Interviewer: The target is a DUF1797 domain-containing protein from an unclassified Lactobacillus: MKSELEGIIKRLIAMQDGSGDIKSRHFEKDGKDLAKVTYDEDNKIFQVDEIVSGESYKFDNIDLVAIEIYDILGA

The starting antibody Fv, numbered sequentially along each chain, is: VH: EVQLVESGGGLVQPGGSLRLSCAASGFTFSNGDTHWVRQAPGKGLEWVAVIEPSDGETAYADSVKGRFTISADTSKNTAYLQMNSLRAEDTAVYYCARIDWDVYDDRAYWGQGTLVTVSS VL: DIQMTQSPSSLSASVGDRVTITCRASQDILDFVAWYQQKPGKAPKLLIYSADSLDSGVPSRFSGSGSGTDFTLTISSLQPEDFATYYCQQYFNGRLTFGQGTKVEIK

Predicted structure:
């Protein structure tokens, strides 16, 4: 079985280290869009928007971001 | 299941304009990034532009900046590429492509392409 | 931006040969590499994603390897239907950058 957390973390790392203009990414499971994650480079903060609930969360710790995304995906 | 269909290609004079469409089915348009990729006759694949429709974030290849505009209409599940000030070197098959970030599998979907010919 | 340098630009091989194609990224892109096969007049077809994951329905003679900056596509036993052009492509930073392509010709 592949680690869902490993998949989430590598994508968050790419958001921190990417050189492009796109700052947000959608995380989906089984074709359903469940979370939008945005990285604020200036403040070193991730924002996680849960699509279904409309709730938003901010973290300055990549491990906490990954746990929040993991919970939203219903693992 | 997921299907992308490009349209709007044709013959146009240098300096002219054309708008391409990419109609999507089998997914909600806001689920990810939509890209335009072109291929000149006998040449390789060249990325052109991307839109992330929830925030309206866009990026462009240097070769098209200031001349091309990517946009989306989520109510029609369609992305567009407005091409202005066209040049002969813009002659290519234009593909739209969708890249989805899944936690296990990244998926890539491509349309069939639409030909743009810029010629006197 | 991130450049992908692919080699060779072309090769000729016989049916049954092992073929390798390499791609080098201008920066660390983890495993965010895809490989595509394209035949004349057709859209690119995904073979490999995440550097080494085989797309559904792709024959097992195709494999990918690498992480960081150096990536390889391998065809373990070349078949006549593998005559095509192959592209590596990064998808690390929200842009897509393609290698220059490798045309594989069957002798």
């Amino acid at each position: 079985m592949k680690s869902e957390l490993e998949g989430i973390i590598k994508r968050l790392i790419a958001m921190q280290d990417g050189s492009g203009d796109i700052k947000s990414r959608h995380f989906e499971k089984d074709g359903k869009d469940l979370a939008k994650v945005t990285y604020d480079e200036d403040n070193k903060i991730f924002q996680v928007d849960e699509i279904v609930s409309g709730e938003s969360y901010k973290f300055d710790n990549i491990d906490l971001v990954a746990i929040e995304i993991y919970d939203i995906l219903g693992a | 299941e997921v299907q992308l269909v490009e349209s709007g290609g044709g013959l146009v004079q240098p300096g002219g304009s054309l708008r391409l469409s990419c109609a999507a089915s089998g997914f909600t348009f806001s689920n990810g990034d939509t890209h335009w990729v072109r291929q000149a006759p006998g040449k390789g694949l060249e990325w052109v532009a991307v839109i992330e429709p929830s925030d309206g974030e866009t990026a462009y290849a240097d070769s098209v900046k200031g001349r091309f505009t990517i946009s989306a209409d989520t109510s029609k599940n369609t992305a567009y590429l407005q091409m202005n000030s066209l040049r002969a070197e813009d002659t290519a098959v234009y593909y739209c492509a969708r890249i989805d970030w899944d936690v296990y599998d990244d998926r890539a979907y491509w349309g069939q392409g639409t030909l743009v010919t810029v010629s006197s | 931006d991130i450049q992908m340098t692919q080699s060779p630009s072309s090769l000729s091989a016989s049916v049954g040969d092992r073929v390798t194609i390499t791609c080098r990224a201008s920066q660390d892109i983890l495993d965010f590499v895809a490989w595509y096969q394209q035949k004349p007049g057709k859209a690119p077809k995904l073979l490999i994603y995440s550097a080494d994951s085989l797309d559904s329905g792709v024959p097992s003679r195709f494999s990918g390897s690498g992480s960081g900056t150096d990536f390889t596509l391998t065809i373990s036993s070349l078949q006549p239907e593998d005559f095509a052009t192959y592209y590596c492509q990064q998808y690390f930073n929200g842009r897509l950058t393609f290698g220059q392509g490798t045309k594989v010709e069957i002798k």

Where do they meet?

Designer: Across a target helix bearing Lys10, Arg11 and Ala14, a loop around Asp21, and the following strand. Antibody residues are marked heavy or light; unmarked ones are the target's. Structures and effects alike are computational: prediction, not an assay, decides each verdict.

Interviewer: Take serine in place of heavy Asn31, asparagine for heavy Asp106, tryptophan for light Phe92 and serine for light Gly94. Asn31 touches target Asp33, Asp106 pairs with Arg11, and Phe92 meets Ala14 and Asp17. Are these tolerated?

Designer: Yes, and predicted affinity improves, so all four enter the current lead. The Arg11 salt bridge goes, but heavy Ser31 hydrogen-bonds to Glu28 and light Ser94 meets Ile22. Light Trp92 reaches Ile13 and bonds to Asp17, plausibly through the ring NH that phenylalanine lacks.

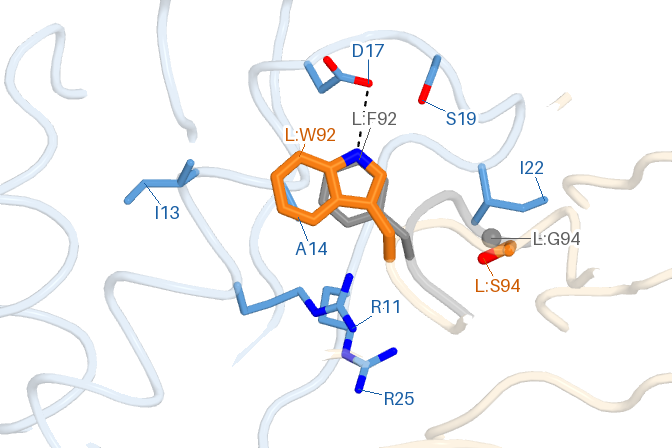
Tryptophan for light Phe92 and serine for light Gly94 near Asp17 and Ile22, with old side chains gray, new orange and target blue. Here and below, any dashes link polar atoms that lie close in one sampled model; the description keeps to bonds found in a majority of the models.

Interviewer: What verdict for glutamate in place of heavy Asp100, tyrosine for heavy Trp101 and glutamine for light Trp92? Asp100 pairs with Arg25; Trp101 grazes Arg11.

Designer: Unfavourable; predicted binding drops. Glutamate keeps the charge but loses Arg25, suggesting length matters. Glutamine retains the Asp17 bond but packs less.

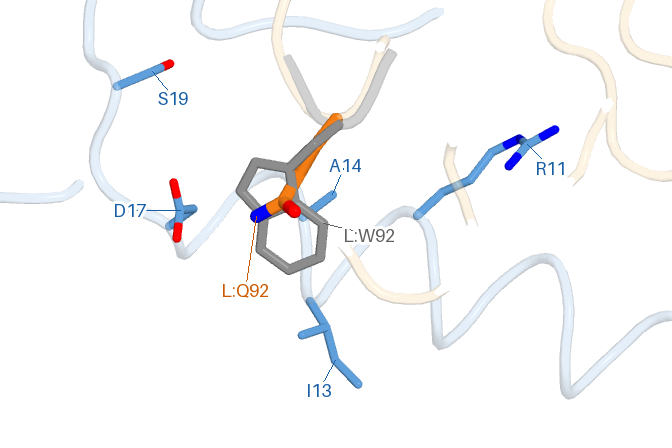
Glutamine for light Trp92, near Ala14 and Asp17.

Interviewer: Consider tyrosine in place of heavy Val50, phenylalanine for heavy Thr58, glutamine for heavy Asp100 and tyrosine for light Ser53. Val50 touches Ile22; Ser53 bonds to Lys2. The likely effect?

Designer: Likely a loss in binding. Neither new heavy-chain ring holds the target, and neutral glutamine cannot keep the Arg25 salt bridge.

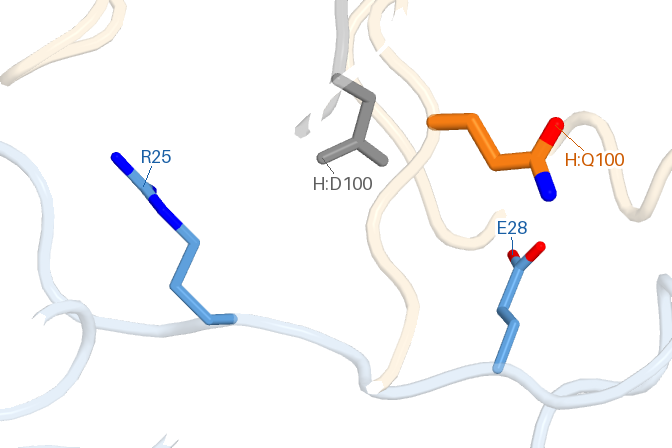
Glutamine for heavy Asp100, near Arg25 and Glu28.

Interviewer: Heavy Glu52 bonds to His26, and light Asp31 pairs with Lys10. Do phenylalanine in place of that glutamate, tyrosine for that aspartate, isoleucine for heavy Asp102 and histidine for light Tyr91 make a better binder?

Designer: No, a far worse one, as modelled. Both interactions vanish, and the new rings' packing on Ile22 and Lys2 apparently cannot compensate.

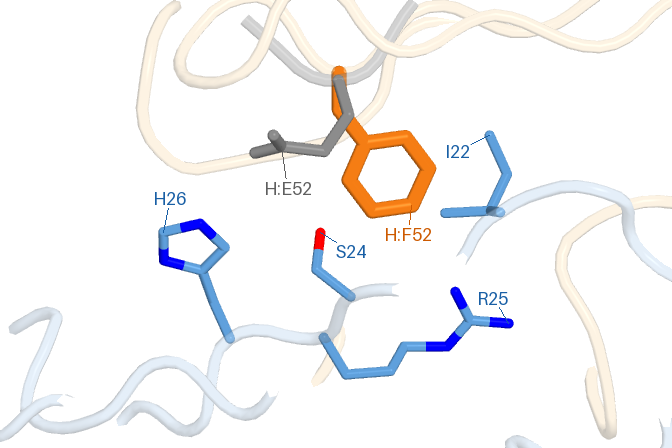
Phenylalanine for heavy Glu52, near Ile22 and His26.

Interviewer: Try alanine in place of heavy Ser54, asparagine for heavy Tyr104 and tyrosine for light Phe32. Ser54 bonds to His26 and Lys36, Tyr104 contacts Glu4, Lys29 and Leu73, and Phe32 covers Lys10, Arg11 and Ala14. How does this compare?

Designer: It is predicted to bind worse than the current lead. Alanine has no hydroxyl for those bonds, asparagine keeps only Glu4, and tyrosine trades Ala14 for backbone hydrogen bonds. Any could contribute.

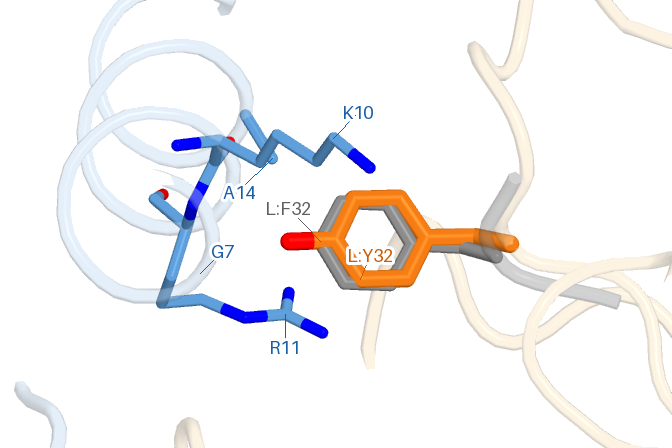
Tyrosine for light Phe32, near Lys10, Arg11 and Ala14.

Interviewer: Take isoleucine in place of heavy Phe29, phenylalanine for both heavy Tyr104 and light Trp92, and serine for light Asn93, which bonds to Ser19. Stronger or weaker?

Designer: Neither; predicted binding is comparable. These positions lose hydrogen bonds to Glu4, Asp17 and Ser19. Retained ring packing and new heavy-chain bonds to Ser24 may compensate.

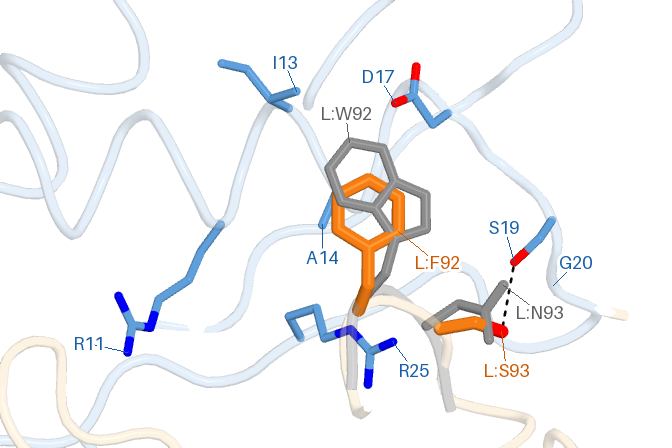
Phenylalanine for light Trp92 and serine for light Asn93, near Asp17 and Ser19.

Interviewer: Are asparagine in place of heavy Ser31, phenylalanine for light Leu30 and tryptophan for light Phe32 tolerated? Leu30 rests on Lys10.

Designer: No, predicted affinity falls sharply. Asparagine keeps the Glu28 bond and both rings keep their predecessors' partners, so the contacts hardly explain it.

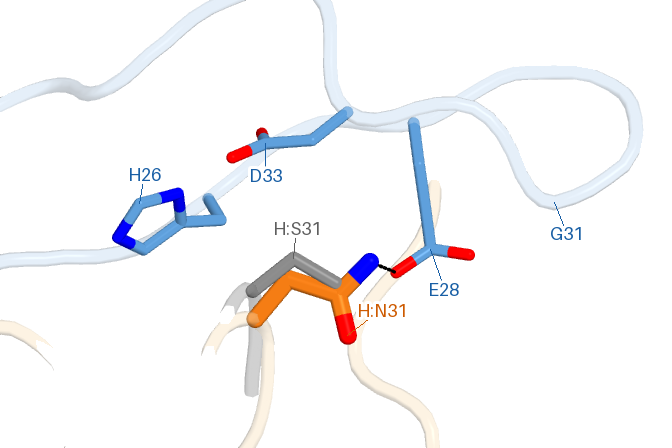
Asparagine for heavy Ser31, near Glu28 and Asp33.

Interviewer: Your verdict on serine in place of heavy Asp55, tyrosine for light Leu30, leucine for light Ser94 and valine for light Arg95? Asp55 pairs with Lys36, Arg95 with Asp21.

Designer: Very unfavourable in the prediction. Both salt bridges go, and light Asn93 lets go of Ser19. This polar target loop probably suits hydrophobic replacements poorly.

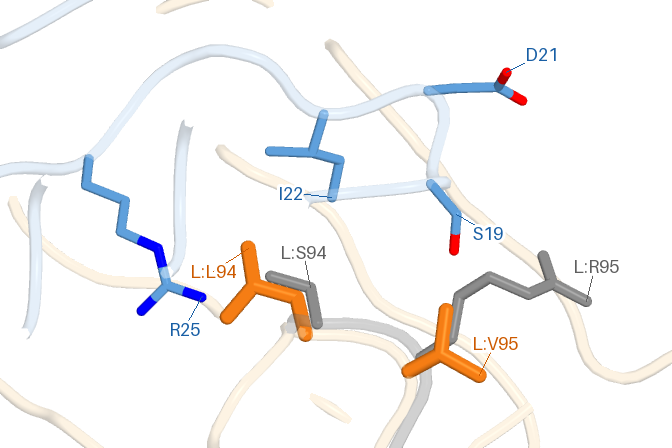
Leucine for light Ser94 and valine for light Arg95, near Asp21 and Ile22.

Interviewer: What might follow from phenylalanine in place of heavy Ala59, which touches Asp21, arginine for heavy Tyr104, leucine for light Asp31 and lysine for light Asn93?

Designer: Likely a large loss in binding. Arginine pairs with Glu4 but approaches positive Lys29. Probably more important, the salt bridges to Lys10 and Asp21 disappear.

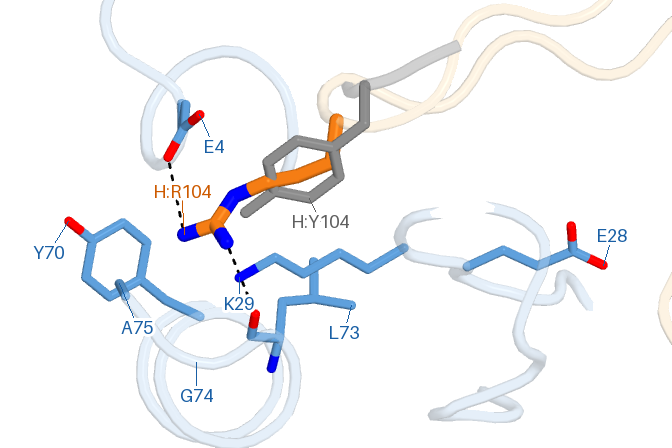
Arginine for heavy Tyr104, near Glu4 and Lys29.

Interviewer: Do asparagine in place of heavy Ser31, glutamate for heavy Trp101, valine for heavy Tyr104 and tryptophan for light Asp31, Lys10's partner, improve the binder?

Designer: No, it is predicted to be much worse. Glutamate gains a salt bridge to Arg25, but Lys10 again loses its own, a recurring suspect.

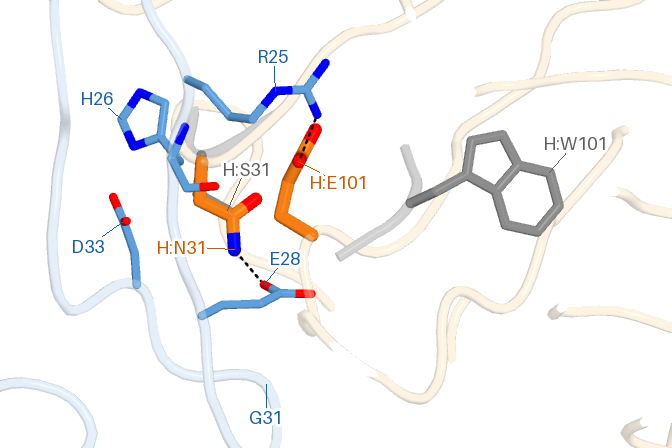
Asparagine for heavy Ser31 and glutamate for heavy Trp101, near Arg25 and Glu28.

Interviewer: Take glycine in place of both heavy Asp33 and light Ser53, phenylalanine for heavy Val50 and tyrosine for light Asn93. Asp33 only brushes Ile22. How does this compare?

Designer: Modelled binding is worse. Tyrosine trades the Ser19 bond for Asp17 and Gly18, and the Lys2 bond goes. Both rings tried at heavy 50 coincide with heavy Glu52 leaving Ile22, hinting at crowding.

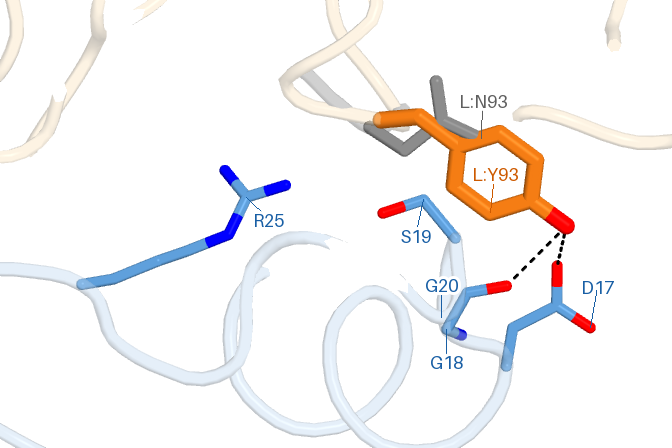
Tyrosine for light Asn93, near Asp17, Gly18 and Ser19.

Interviewer: With serine in place of heavy Asp55, leucine for heavy Tyr104 and lysine for light Ser53, bonds to Lys36, Glu4 and Lys2 are at stake. Stronger or weaker?

Designer: Neither, as predicted. Leucine still packs on Glu4, and heavy Asp105 picks up Lys2. Heavy Asp55's salt bridge seems dispensable, which shifts suspicion for the earlier loss with that serine toward the light chain.

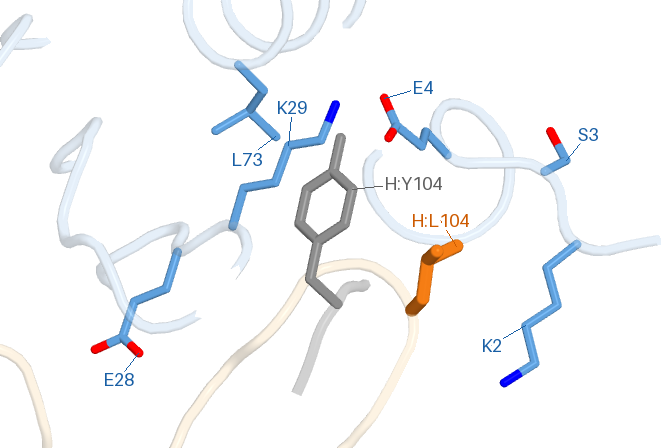
Leucine for heavy Tyr104, near Lys2 and Glu4.

Interviewer: Are arginine in place of heavy Thr58, glycine for light Asp31, lysine for light Ser53 and isoleucine for light Asn93 tolerated? Thr58 only skims Asp21 and Ile22.

Designer: No, predicted affinity plunges. The Lys10 and Ser19 bonds go. Even tiny glycine accompanies a loss at light 31, suggesting missing charge rather than added bulk.

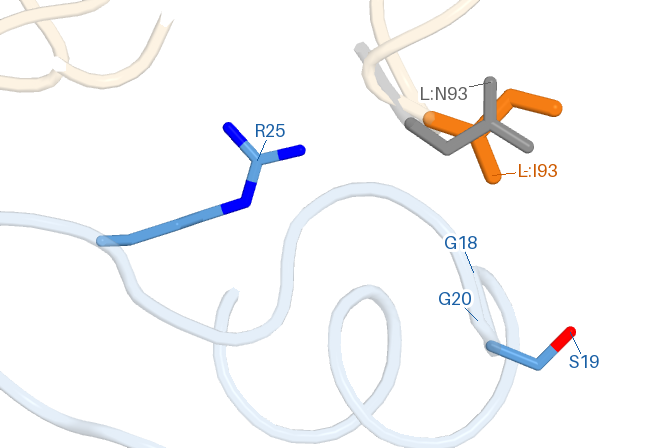
Isoleucine for light Asn93, near Gly18 and Ser19.

Interviewer: Your verdict on glycine in place of heavy Ser31, arginine for heavy Asp55, leucine for heavy Asp102 and glutamine for light Ser94? Asp102 scarcely reaches Glu28.

Designer: Neutral; predicted binding is flat. Leucine packs on Glu28 and glutamine bonds to Arg25, perhaps offsetting the bonds lost at heavy 31 and 55.

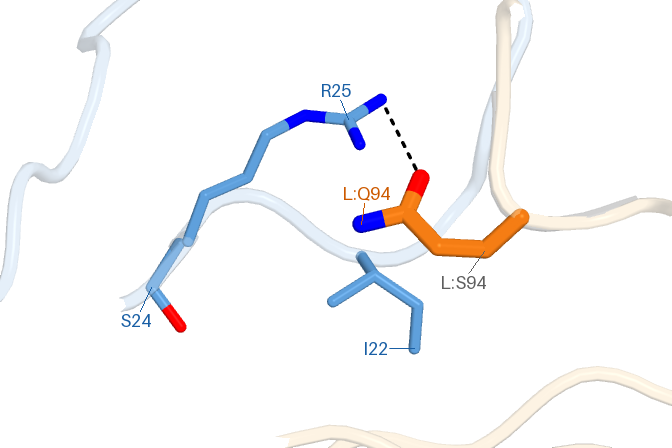
Glutamine for light Ser94, near Ile22 and Arg25.

Interviewer: Consider serine in place of heavy Thr28, leucine for light Gln27 and glutamate for light Phe32. Thr28 bonds to Gly31's backbone; Gln27 grazes Asp17. The likely effect?

Designer: Likely a large loss in binding. The Gly31 bond goes, and glutamate pairs with Arg11 but abandons Lys10 and Ala14. A salt bridge seems a poor substitute for phenylalanine's fit.

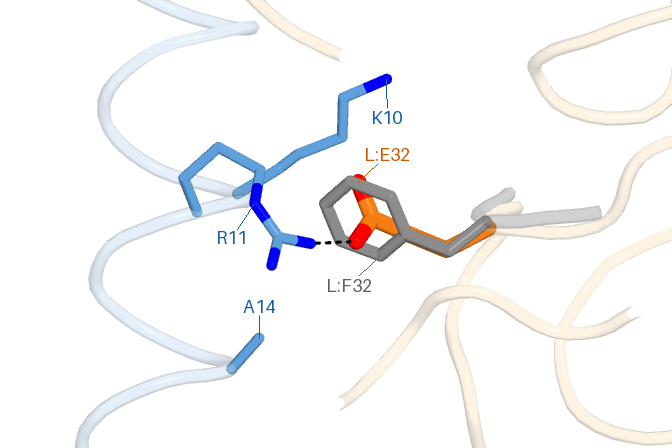
Glutamate for light Phe32, near Lys10, Arg11 and Ala14.

Interviewer: Do phenylalanine in place of heavy Trp101, threonine for heavy Asp102 and phenylalanine for light Leu30 make a better binder? Of these, only Leu30 packs steadily, on Lys10.

Designer: Yes, in the prediction, and all three join the current lead. Light Phe30 spans Lys10 and Ile13, and threonine removes a negative charge near Glu28. Either may help, though Phe30 also appears in an earlier, much weaker design.

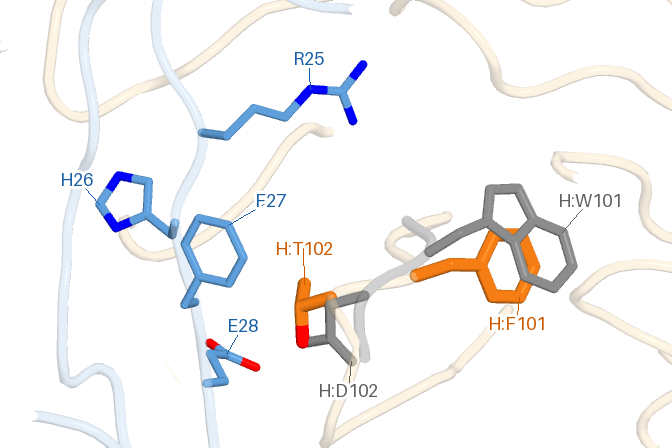
Threonine for heavy Asp102 and phenylalanine for heavy Trp101, near His26 and Glu28.

Interviewer: Take glycine in place of heavy Ser30 and Ser31, phenylalanine for light Asp31 and leucine for light Arg95. Ser31 bonds to Glu28, Asp31 now pairs with Lys2 and Lys10, and Arg95 with Asp21. How does this compare?

Designer: It is predicted to bind worse. The Glu28 bond goes, and mere packing on Lys2 and Asp21 replaces the salt bridges, the probable cost.

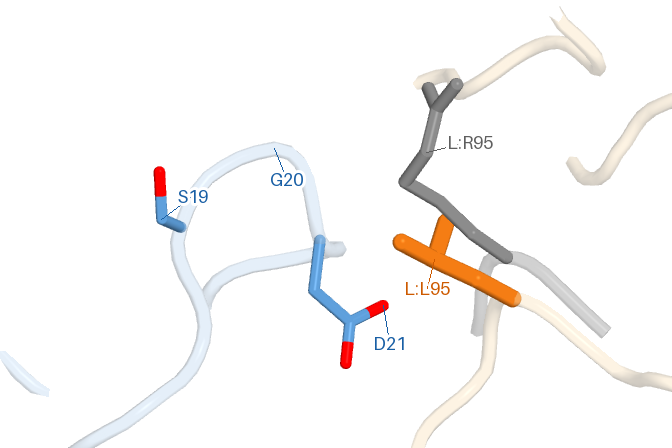
Leucine for light Arg95, near Gly20 and Asp21.

Interviewer: Which design is best overall?

Designer: The one with heavy Ser31, Phe101, Thr102 and Asn106, and light Phe30, Trp92 and Ser94, predicted to outbind the start: VH: EVQLVESGGGLVQPGGSLRLSCAASGFTFSSGDTHWVRQAPGKGLEWVAVIEPSDGETAYADSVKGRFTISADTSKNTAYLQMNSLRAEDTAVYYCARIDFTVYDNRAYWGQGTLVTVSS VL: DIQMTQSPSSLSASVGDRVTITCRASQDIFDFVAWYQQKPGKAPKLLIYSADSLDSGVPSRFSGSGSGTDFTLTISSLQPEDFATYYCQQYWNSRLTFGQGTKVEIK

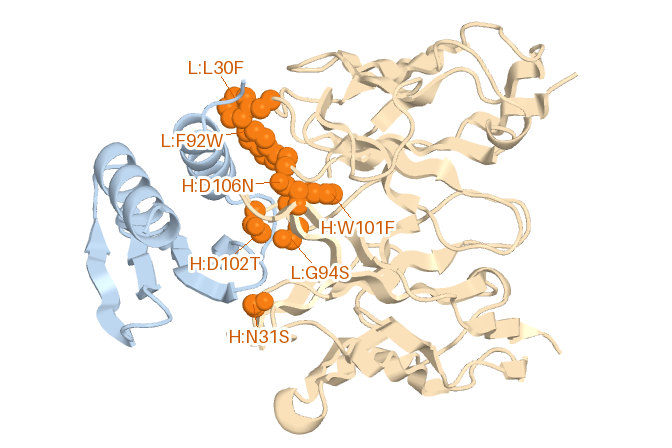
The final complex, target pale blue and antibody pale orange, with changed side chains as orange spheres.

Interviewer: What does this target want?

Designer: No substitution is isolated, but the predictions favor two charged anchors: light Asp31 for Lys2 and Lys10, and light Arg95 for Asp21. Against the helix they favor aromatics at light 30 and 92, and specifically phenylalanine at light 32. Along the strand they favor heavy Glu52 and Ser54 bonding to His26, and a short acid, heavy Asp100, toward Arg25.

Heavy 55 looks flexible, and heavy 104 accepts tyrosine, phenylalanine or leucine. The predictions argue against rings at heavy 50, anything but a small polar residue at light 93, and above all trading either charged anchor for hydrophobic packing.